The target is UPF0125 protein SBBP1_490005, from unclassified Burkholderiales.

Target sequence: MSAIDRIRVTVVYALAQHQWEVPVAVEAGASVQAAIDRSGLLEALPELRSRVLEVGIFHRRCSLDAQVRDGDLIEIYRPLQIDPKQARRLRAAAKDVRRRTPAGRP

Starting nanobody, numbered sequentially rather than by an antibody scheme: EVQLVESGGGLVQAGGSLGLSCSASGLTSSIEPMGWYRQAPGKQREFVARIFDNGTTLYADTVKGRFTISRDNAKNTVYLQMNSLKPEDTAVYYCSSETDYFEEYWGQGTLVTVSS

Folding the sequences together gives this model.
Amino acid sequence: MSAIDRIRVTVVYALAQHQWEVPVAVEAGASVQAAIDRSGLLEALPELRSRVLEVGIFHRRCSLDAQVRDGDLIEIYRPLQIDPKQARRLRAAAKDVRRRTPAGRP
Amino acid sequence: EVQLVESGGGLVQAGGSLGLSCSASGLTSSIEPMGWYRQAPGKQREFVARIFDNGTTLYADTVKGRFTISRDNAKNTVYLQMNSLKPEDTAVYYCSSETDYFEEYWGQGTLVTVSS
Repeated sequence: MSAIDRIRVTVVYALAQHQWEVPVAVEAGASVQAAIDRSGLLEALPELRSRVLEVGIFHRRCSLDAQVRDGDLIEIYRPLQIDPKQARRLRAAAKDVRRRTPAGRP
Repeated sequence: EVQLVESGGGLVQAGGSLGLSCSASGLTSSIEPMGWYRQAPGKQREFVARIFDNGTTLYADTVKGRFTISRDNAKNTVYLQMNSLKPEDTAVYYCSSETDYFEEYWGQGTLVTVSS
């Protein structure tokens, strides 16, 4: 395989009692959808396959077509409001990723 | 180059347990995700489990709660503990690894047969 511009992102999905934080490699220019597809979360979590996913990068909503950048934290939101405990876990995960690979999105 | 070798397959009765292992050689980094897939006769290969460098694990819904994936980074080895086996788990089990450059490496497979 020839060397291609690769970036690493993290896909996070949090439920009341479980959180997945999945590191993913994608091509530069890849979409949020592409990162989620490569994460394996859709293979592991059937409930995600049949829903219209609501997503964000570093706590800001975006479309599935949005382009990701190296070090981005991609969040898949539940359709229901997240309780305060889960919100704290998601914020902690975002903090750790941002500390390692600060994101600058215009 | 990268080589993956599975072992531990065999014949087991329903309700039994079996442990698989996969030794990797030629990897340039211990951060690559590793996993297991399986293929039953006449069916497409399907995902079973994956473990990432940060310890995160993923499981197919059909094996969740029964199978456990783990890794020993010092030995470049990934394990699959299979409990409460069912005849539907009969398949050739393949170890896999995928590099950050989307290169996929596969072992030759190990057969697991679960008799009723």

Every structure and binding outcome here is computed, not measured.

## Position 57

The first variant changes the binder's threonine 57 to alanine, in CDR2, where the threonine only grazes target Trp20. Suppose someone expects it to bind better than the starting design: do you agree?

The prediction disagrees: binding is about equal. Ala57 also just grazes Trp20, so this side chain probably matters little, although binder Phe102 loses its contact with target Arg6. The starting sequence remains the working design, the best so far.

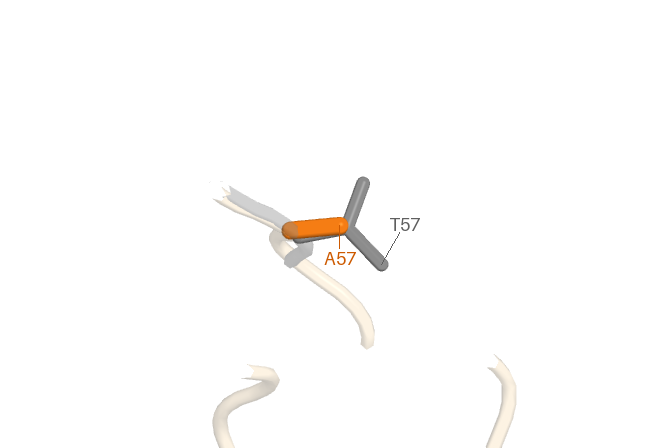
Threonine 57 to alanine, with no target residue near enough to draw; close-ups show old side chains in gray, new ones in orange and target residues in blue. In every panel, a dashed line is a polar contact in that particular model; the discussion ignores those that don't recur across predictions.

## Position 102

In CDR3, Phe102 rests against target Arg6, Ala25, Val26, Glu27 and Arg38. How would you characterise the effect of phenylalanine 102 to glutamate?

Predicted binding is greatly impaired, and the change is dropped. The variant finds no reliable position on the target. The starting pose may depend on the broad surface of the ring, which a charged, flexible glutamate cannot supply.

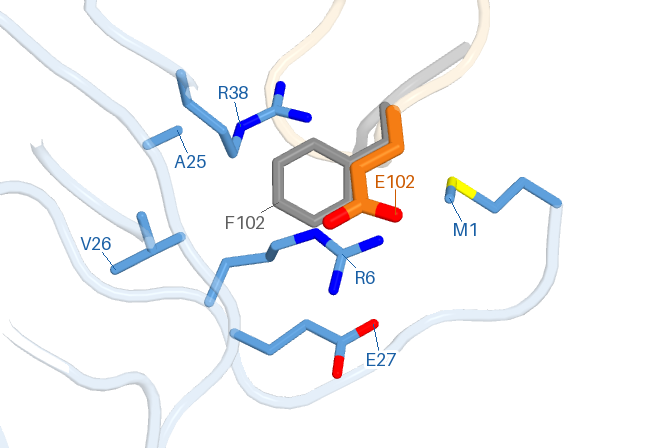
Phenylalanine 102 to glutamate, overlaid on the earlier pose near target Arg6, Ala25, Val26, Glu27 and Arg38.

## Positions 52 and 104

Phe52 in CDR2 lies against target Val22 and Pro23, while Glu104 in CDR3 makes no consistent contact. If the binder carried phenylalanine 52 to asparagine and glutamate 104 to arginine, would binding get stronger?

No, it is predicted to weaken, and the working design stands. No dependable pose emerges. Removing a ring from a nonpolar patch may cost packing, but the two changes cannot be separated.

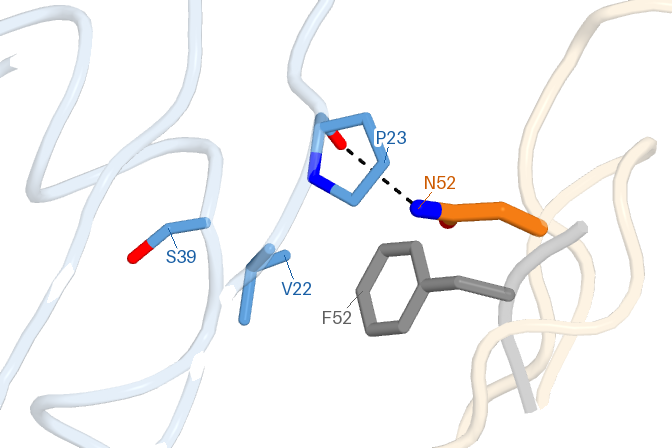
Phenylalanine 52 to asparagine, near target Val22, Pro23 and Ser39.

## Positions 52, 54 and 104

This variant combines phenylalanine 52 to asparagine, asparagine 54 to valine and glutamate 104 to arginine. Phe52 and Glu104 start as just described; Asn54, in CDR2, touches target Pro23 and hydrogen-bonds to the backbone of target Glu21. Is this version a better binder than the working design?

Yes, it is predicted to be far better, and it becomes the working design. The pose shifts. Asn52 hydrogen-bonds to the backbone of target Pro23, Val54 packs against that proline, and Arg104 forms a salt bridge with target Glu43. Binder Ile31, Pro33 and Tyr37 gain contacts with target Arg6, Arg38 and Glu43, respectively, while Glu98 loses its salt bridge to target Arg38.

Only Val54 separates this variant from the previous one, so it makes the difference in this combination. It plausibly supplies nonpolar contact with the proline while Asn52 bonds to the backbone.

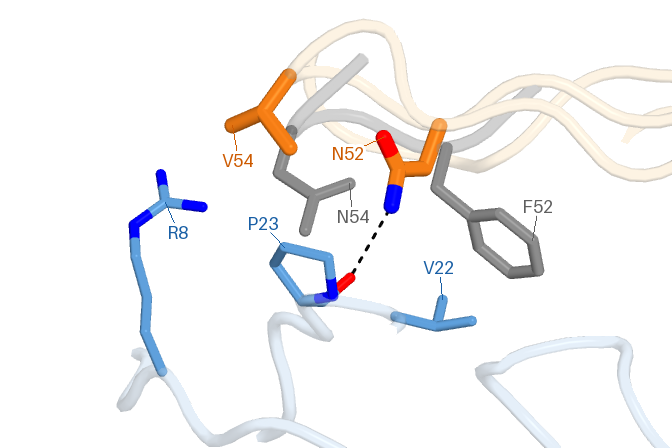
Phenylalanine 52 to asparagine and asparagine 54 to valine near target Arg8, Val22 and Pro23, with the old binder overlaid on the new pose.

## Positions 32, 53 and 99

Glu32 in CDR1 brushes target Arg38, Asp53 in CDR2 forms a salt bridge with target Arg8, and the backbone of Thr99 in CDR3 hydrogen-bonds to Arg38. Do glutamate 32 to leucine, aspartate 53 to histidine and threonine 99 to phenylalanine make a better binder?

No, a far worse one by prediction, so none is kept. The complex has no trustworthy pose. Losing the acid that pairs with Arg8 is one possible cause.

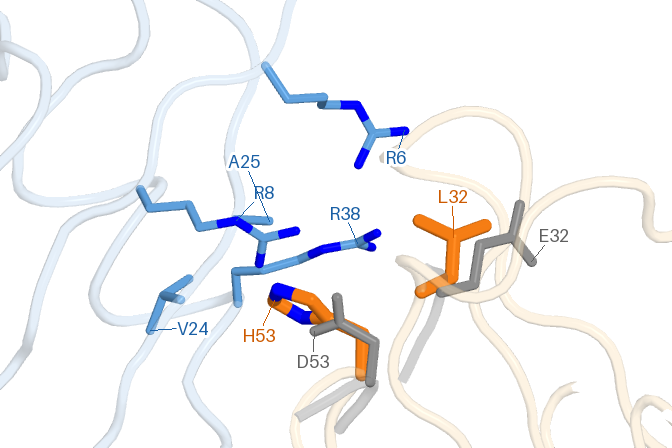
Aspartate 53 to histidine and glutamate 32 to leucine, overlaid on the earlier pose near target Arg6, Arg8 and Arg38.

## Position 33

Pro33 in CDR1 sits against target Arg38. Would you agree that proline 33 to phenylalanine gives a better binder?

The prediction says it binds far worse, and the proline stays. Phe33 touches target Val24 and Arg38, but the pose shifts. Binder Glu32 gains a salt bridge to target Arg8, while Ile31, Val54 and Thr56 lose their packing on target Arg6, Pro23 and Val22, respectively. The ring is probably too bulky here.

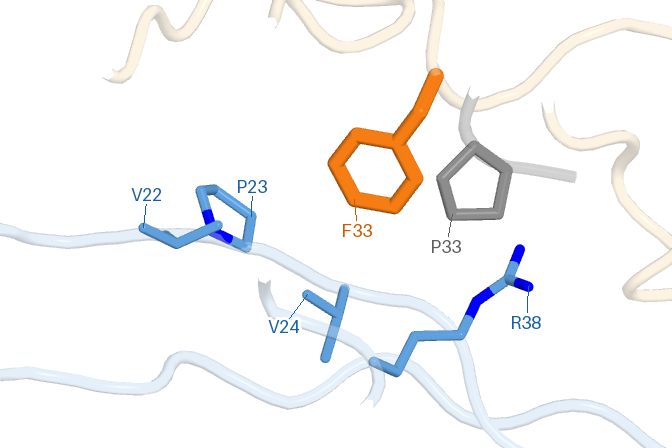
Proline 33 to phenylalanine, near target Val22, Pro23, Val24 and Arg38.

## Position 32

Glu32 makes only glancing contact with target Arg38. What does glutamate 32 to tyrosine do to binding?

Predicted binding improves, and this becomes the working design. Tyr32 itself only skims target Arg6. Elsewhere, binder Ile31 gains packing on target Ala25, and Glu98 trades a backbone hydrogen bond to Arg38 for a salt bridge, though binder Arg50 comes close to that same positive charge. The benefit may be indirect, since the tyrosine's own contact does not explain it.

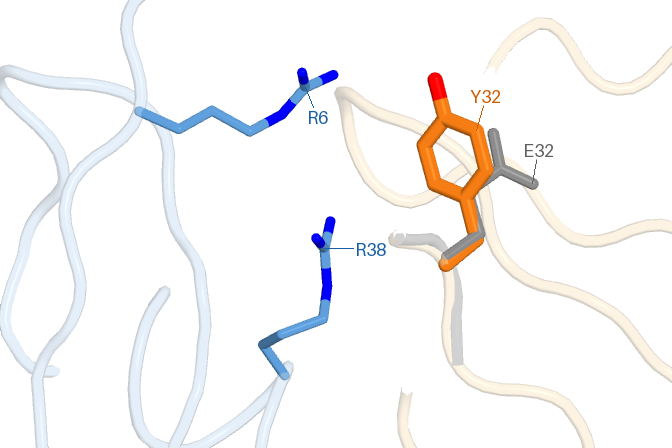
Glutamate 32 to tyrosine, near target Arg6 and Arg38.

## Position 100

Asp100 in CDR3 forms a salt bridge with target Arg6 but also lies near the like charge of target Glu27. With aspartate 100 to tyrosine, would binding strengthen?

No, it is predicted to weaken greatly, and the aspartate stays. Tyr100 packs against target Ile4, Arg6, Val26 and Glu27 and hydrogen-bonds to the target backbone, while binder Ile31 loses its contact with target Ala25. The added contacts may not repay the lost charge pairing in this design.

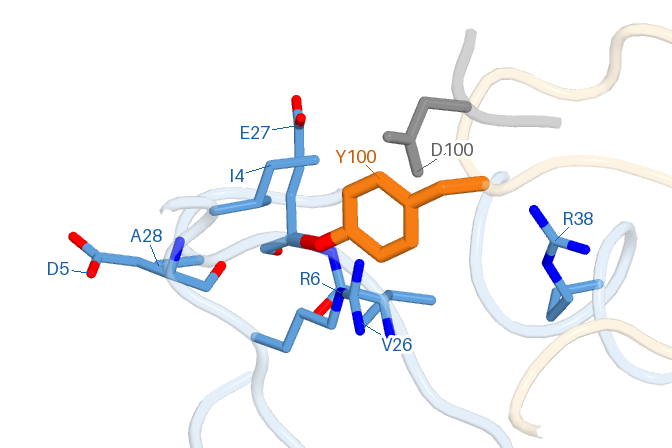
Aspartate 100 to tyrosine, near target Ile4, Asp5, Arg6, Val26, Glu27 and Arg38.

## Positions 33 and 102

Pro33 rests on target Arg38, and Phe102 now lies against target Ala34 and Asp37. Is the version with proline 33 to alanine and phenylalanine 102 to glutamate a better binder?

Yes, it is the better binder by prediction, and both changes enter the working design. Ala33 makes no steady contact, and Glu102 just reaches Arg38. Binder Tyr32 now packs on Arg38 and hydrogen-bonds to the backbone of target Ala25, and the backbone of binder Asp100 bonds to Arg38. Binder Ile31 loses its packing, and Arg50 no longer crowds Arg38's charge.

The pair may let the loops settle around Arg38, though neither change earns the credit alone. Glutamate 102 was very costly in the starting design, so its effect appears to depend on the pose and its neighbours.

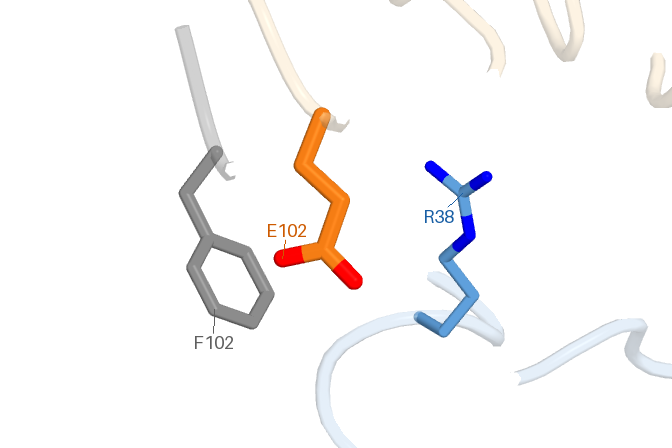
Phenylalanine 102 to glutamate near target Arg38, with the old binder overlaid on the new pose.

## Positions 100 and 102

Asp100 forms a salt bridge with target Arg6 and bonds through its backbone to target Arg6 and Arg38; Glu102 grazes Arg38. Do aspartate 100 to tyrosine and glutamate 102 to aspartate improve the binder?

No, predicted binding is about the same, and the working design is retained. Tyr100 packs on Arg6 without a salt bridge. Asp102 gains one with Arg38, while binder Glu98 and Thr99 lose their bonds to it. Gains and losses may cancel, and the cost of tyrosine 100 seems to depend on its surroundings.

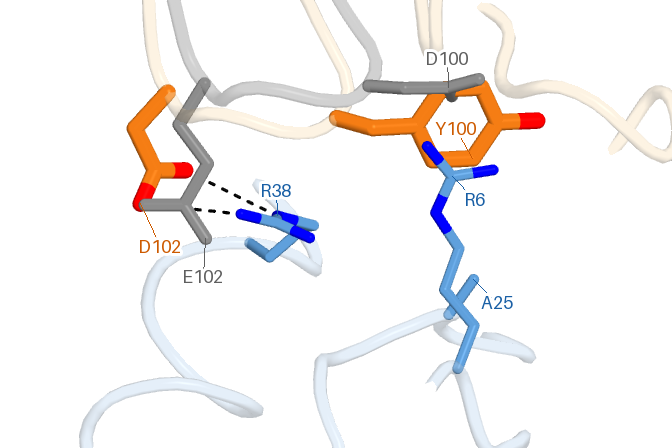
Aspartate 100 to tyrosine and glutamate 102 to aspartate, near target Arg6, Ala25 and Arg38.

## Positions 32 and 101

Tyr32 packs on target Arg38 and bonds to the backbone of target Ala25; Tyr101 in CDR3 touches target Ile4. Do you agree that tyrosine 32 to asparagine with tyrosine 101 to phenylalanine should bind better?

The prediction disagrees: binding is far worse, and both tyrosines stay. Asn32 touches and hydrogen-bonds to Arg38 but misses Ala25, and Phe101 has no lasting contact. Binder Asp100 gains a salt bridge to Arg38, but Asp53 loses its bridge to target Arg8, and Glu98 and Thr99 release Arg38. The tyrosines may help position the surrounding loops.

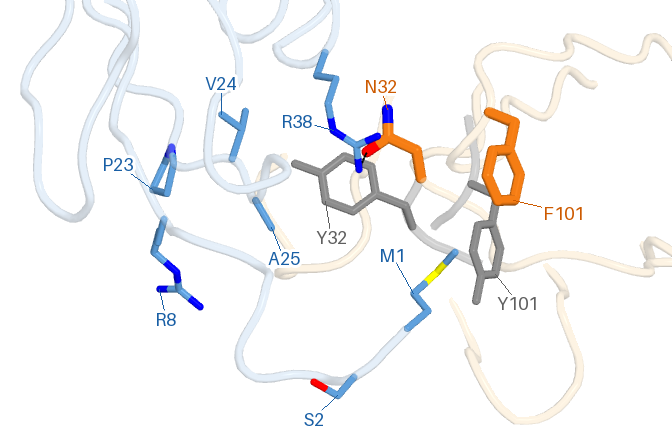
Tyrosine 32 to asparagine and tyrosine 101 to phenylalanine, near target Met1, Arg8, Ala25 and Arg38.

## Positions 58, 98 and 104

Leu58 in CDR2 packs against target Gly40, Leu41 and Ala44. Glu98 and Arg104 form salt bridges with target Arg38 and Glu43, respectively. How does binding respond to leucine 58 to arginine, glutamate 98 to glutamine and arginine 104 to histidine?

It is predicted to be severely impaired, so the variant is discarded. No reliable pose is found. The changes put a charge against a nonpolar patch and remove charged partners, any of which could contribute.

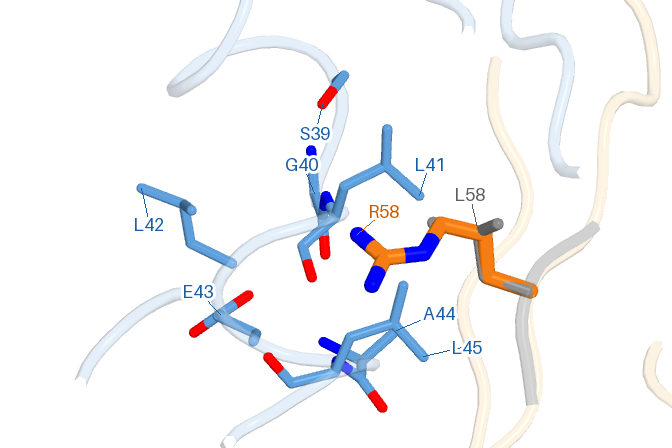
Leucine 58 to arginine, overlaid on the earlier pose near target Gly40, Leu41, Glu43 and Ala44.

## Positions 32, 53 and 59

Tyr32 contacts target Ala25 and Arg38, Asp53 pairs with target Arg8, and Tyr59 in CDR2 brushes target Ala44. Would tyrosine 32 to lysine, aspartate 53 to threonine and tyrosine 59 to glutamate strengthen binding?

No, it is expected to weaken sharply, and the working design holds. The binder's placement becomes uncertain. Adding a positive charge and removing a negative one probably suits this arginine-rich surface poorly.

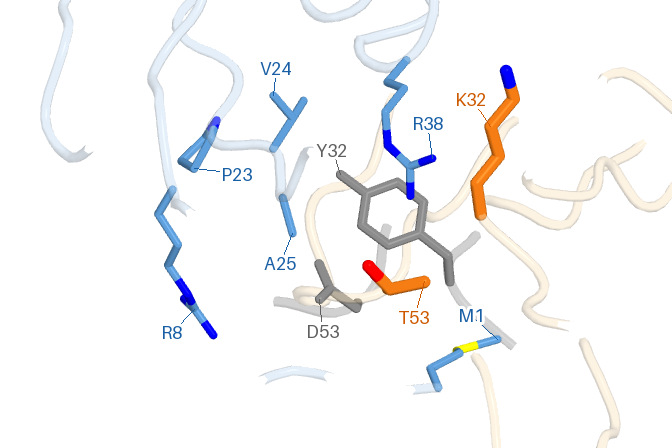
Tyrosine 32 to lysine and aspartate 53 to threonine, near target Arg8, Ala25 and Arg38.

## Positions 50, 58 and 104

Arg50 in CDR2 bonds to the backbone of target Arg38 and touches target Gly40. Leu58 covers target Gly40, Leu41 and Ala44, and Arg104 pairs with target Glu43. Is a version with arginine 50 to glutamine, leucine 58 to methionine and arginine 104 to histidine the better binder?

No, it is predicted to be much poorer and is set aside. With no dependable pose, the cause is unclear, though the shorter glutamine may fail to reach the target backbone.

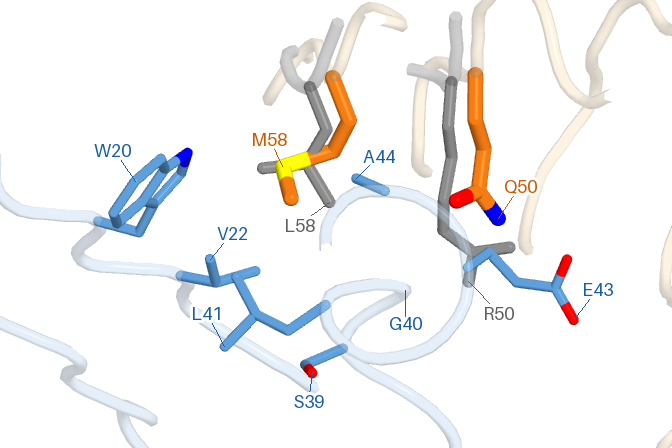
Leucine 58 to methionine and arginine 50 to glutamine, near target Ser39, Gly40, Leu41, Glu43 and Ala44.

## Positions 58, 98 and 101

Leu58 rests on target Gly40, Leu41 and Ala44, Glu98 pairs with target Arg38, and Tyr101 touches target Ile4. Do leucine 58 to asparagine, glutamate 98 to aspartate and tyrosine 101 to phenylalanine make a better binder?

No, the prediction is far worse, and nothing carries forward. The variant settles into no convincing pose. Asparagine may suit the nonpolar patch badly, and aspartate may be too short to reach Arg38.

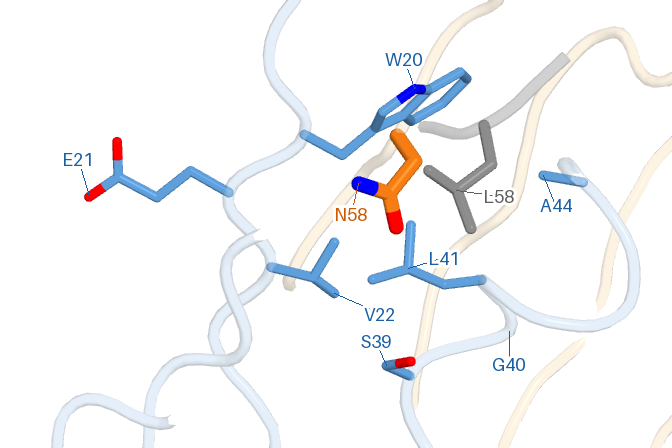
Leucine 58 to asparagine, near target Val22, Gly40, Leu41 and Ala44.

## Positions 32 and 52

Tyr32 touches target Arg38 and bonds to target Ala25's backbone, while Asn52 bonds to target Pro23's backbone. Would you agree that tyrosine 32 to lysine with asparagine 52 to glutamine binds better?

The prediction says far worse, so the working design stays. The pose is unresolved. Lysine may repel Arg38, and the longer glutamine may misplace the backbone bond.

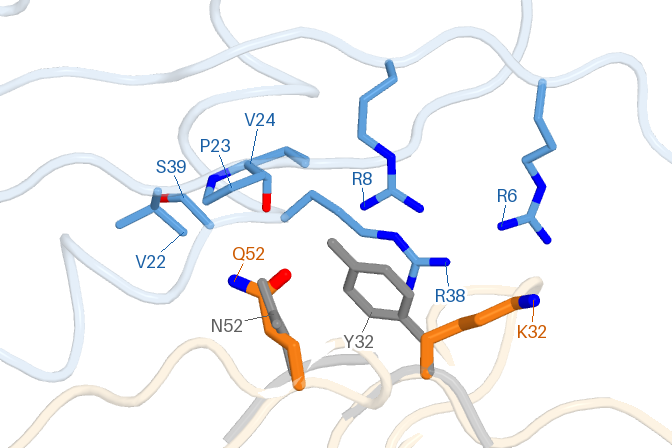
Tyrosine 32 to lysine and asparagine 52 to glutamine, overlaid on the earlier pose near target Arg8, Pro23 and Arg38.

## Position 104

Arg104 forms a salt bridge with target Glu43. How would you describe the effect of arginine 104 to lysine?

Predicted binding is essentially unchanged, and arginine is kept. Lys104 makes no steady contact, so the salt bridge itself appears dispensable, at least while the positive charge remains.

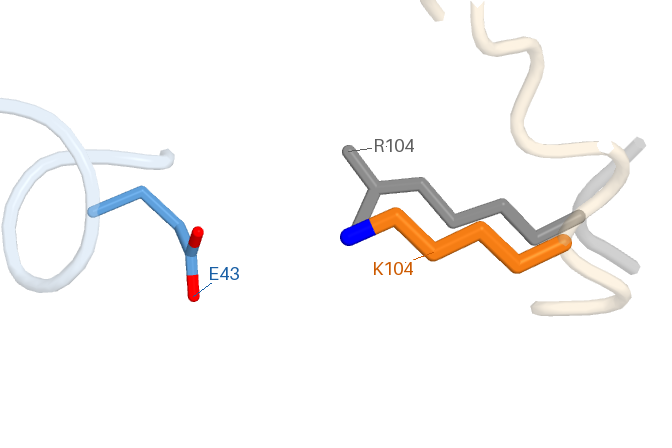
Arginine 104 to lysine, near target Glu43.

## Positions 32, 53 and 101

Tyr32 contacts target Ala25 and Arg38, Asp53 pairs with target Arg8, and Tyr101 rests on target Ile4. If the binder carried tyrosine 32 to aspartate, aspartate 53 to glutamine and tyrosine 101 to phenylalanine, would binding get stronger?

No, it is predicted to become much weaker, and the changes are dropped. Asp32 forms a salt bridge with Arg38 but lacks the bond to Ala25. Gln53 has no steady contact, Phe101 only skims target Met1, and binder Asp100 loses its backbone bond to Arg38. The new charge pair apparently cannot offset these losses.

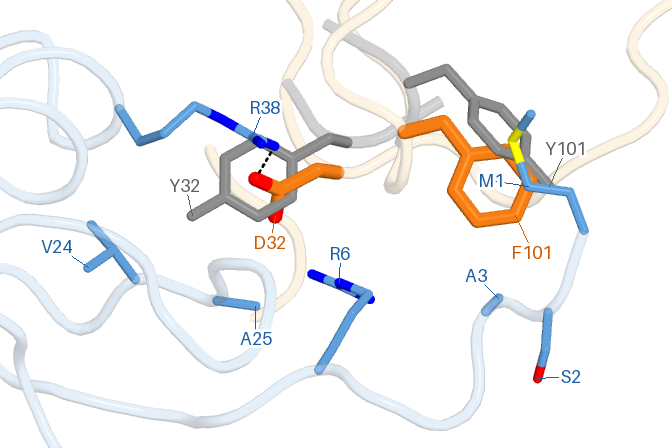
Tyrosine 32 to aspartate and tyrosine 101 to phenylalanine, near target Met1, Arg6, Ala25 and Arg38.

## Positions 32, 58 and 104

Tyr32 meets target Ala25 and Arg38, Leu58 packs on target Gly40, Leu41 and Ala44, and Arg104 pairs with target Glu43. Is the version with tyrosine 32 to valine, leucine 58 to methionine and arginine 104 to aspartate a better binder?

No, it is far poorer by prediction, and the working design stands. No reliable pose appears. Valine's side chain cannot hydrogen-bond to Ala25, and aspartate may repel Glu43.

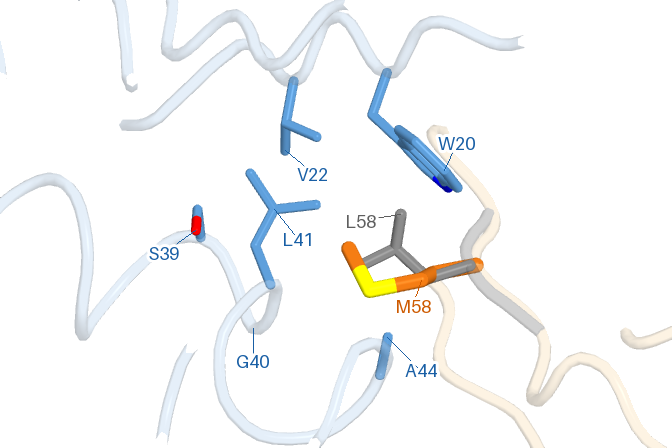
Leucine 58 to methionine, overlaid on the earlier pose near target Val22, Gly40, Leu41 and Ala44.

## What the target wants

The best design overall carries glutamate 32 to tyrosine, proline 33 to alanine, phenylalanine 52 to asparagine, asparagine 54 to valine, phenylalanine 102 to glutamate and glutamate 104 to arginine. It is predicted to bind far better than the start, with a confidently modelled interface.

Final sequence: EVQLVESGGGLVQAGGSLGLSCSASGLTSSIYAMGWYRQAPGKQREFVARINDVGTTLYADTVKGRFTISRDNAKNTVYLQMNSLKPEDTAVYYCSSETDYEERYWGQGTLVTVSS

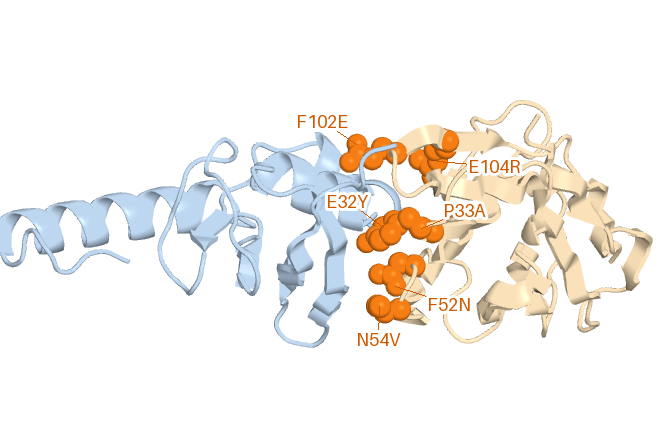
The final complex, with the target pale blue, the binder pale orange and side chains that differ from the start as orange spheres.

The predictions favor a binder that surrounds target Arg38 with Tyr32's ring, Glu98's charge and hydrogen bonds from Arg50 and the CDR3 backbone. They favor acids at binder positions 53 and 100, facing target Arg8 and Arg6, and Tyr101 against target Ile4. At target Pro23, they favor a short hydrogen-bonding side chain at 52 together with a nonpolar valine at 54. Along the target's helical surface, binder Leu58 covers Gly40, Leu41 and Ala44, while framework Tyr37 and Phe47 meet Glu43. Either arginine or lysine serves at binder position 104.

The predictions discourage a bulky ring at binder position 33. They also disfavor variants that replace Tyr32, Asp53 or Leu58, although those residues were only replaced alongside others, so their individual importance is inferred. Extra contacts alone do not ensure better predicted binding, and a change judged in one design can behave differently in another.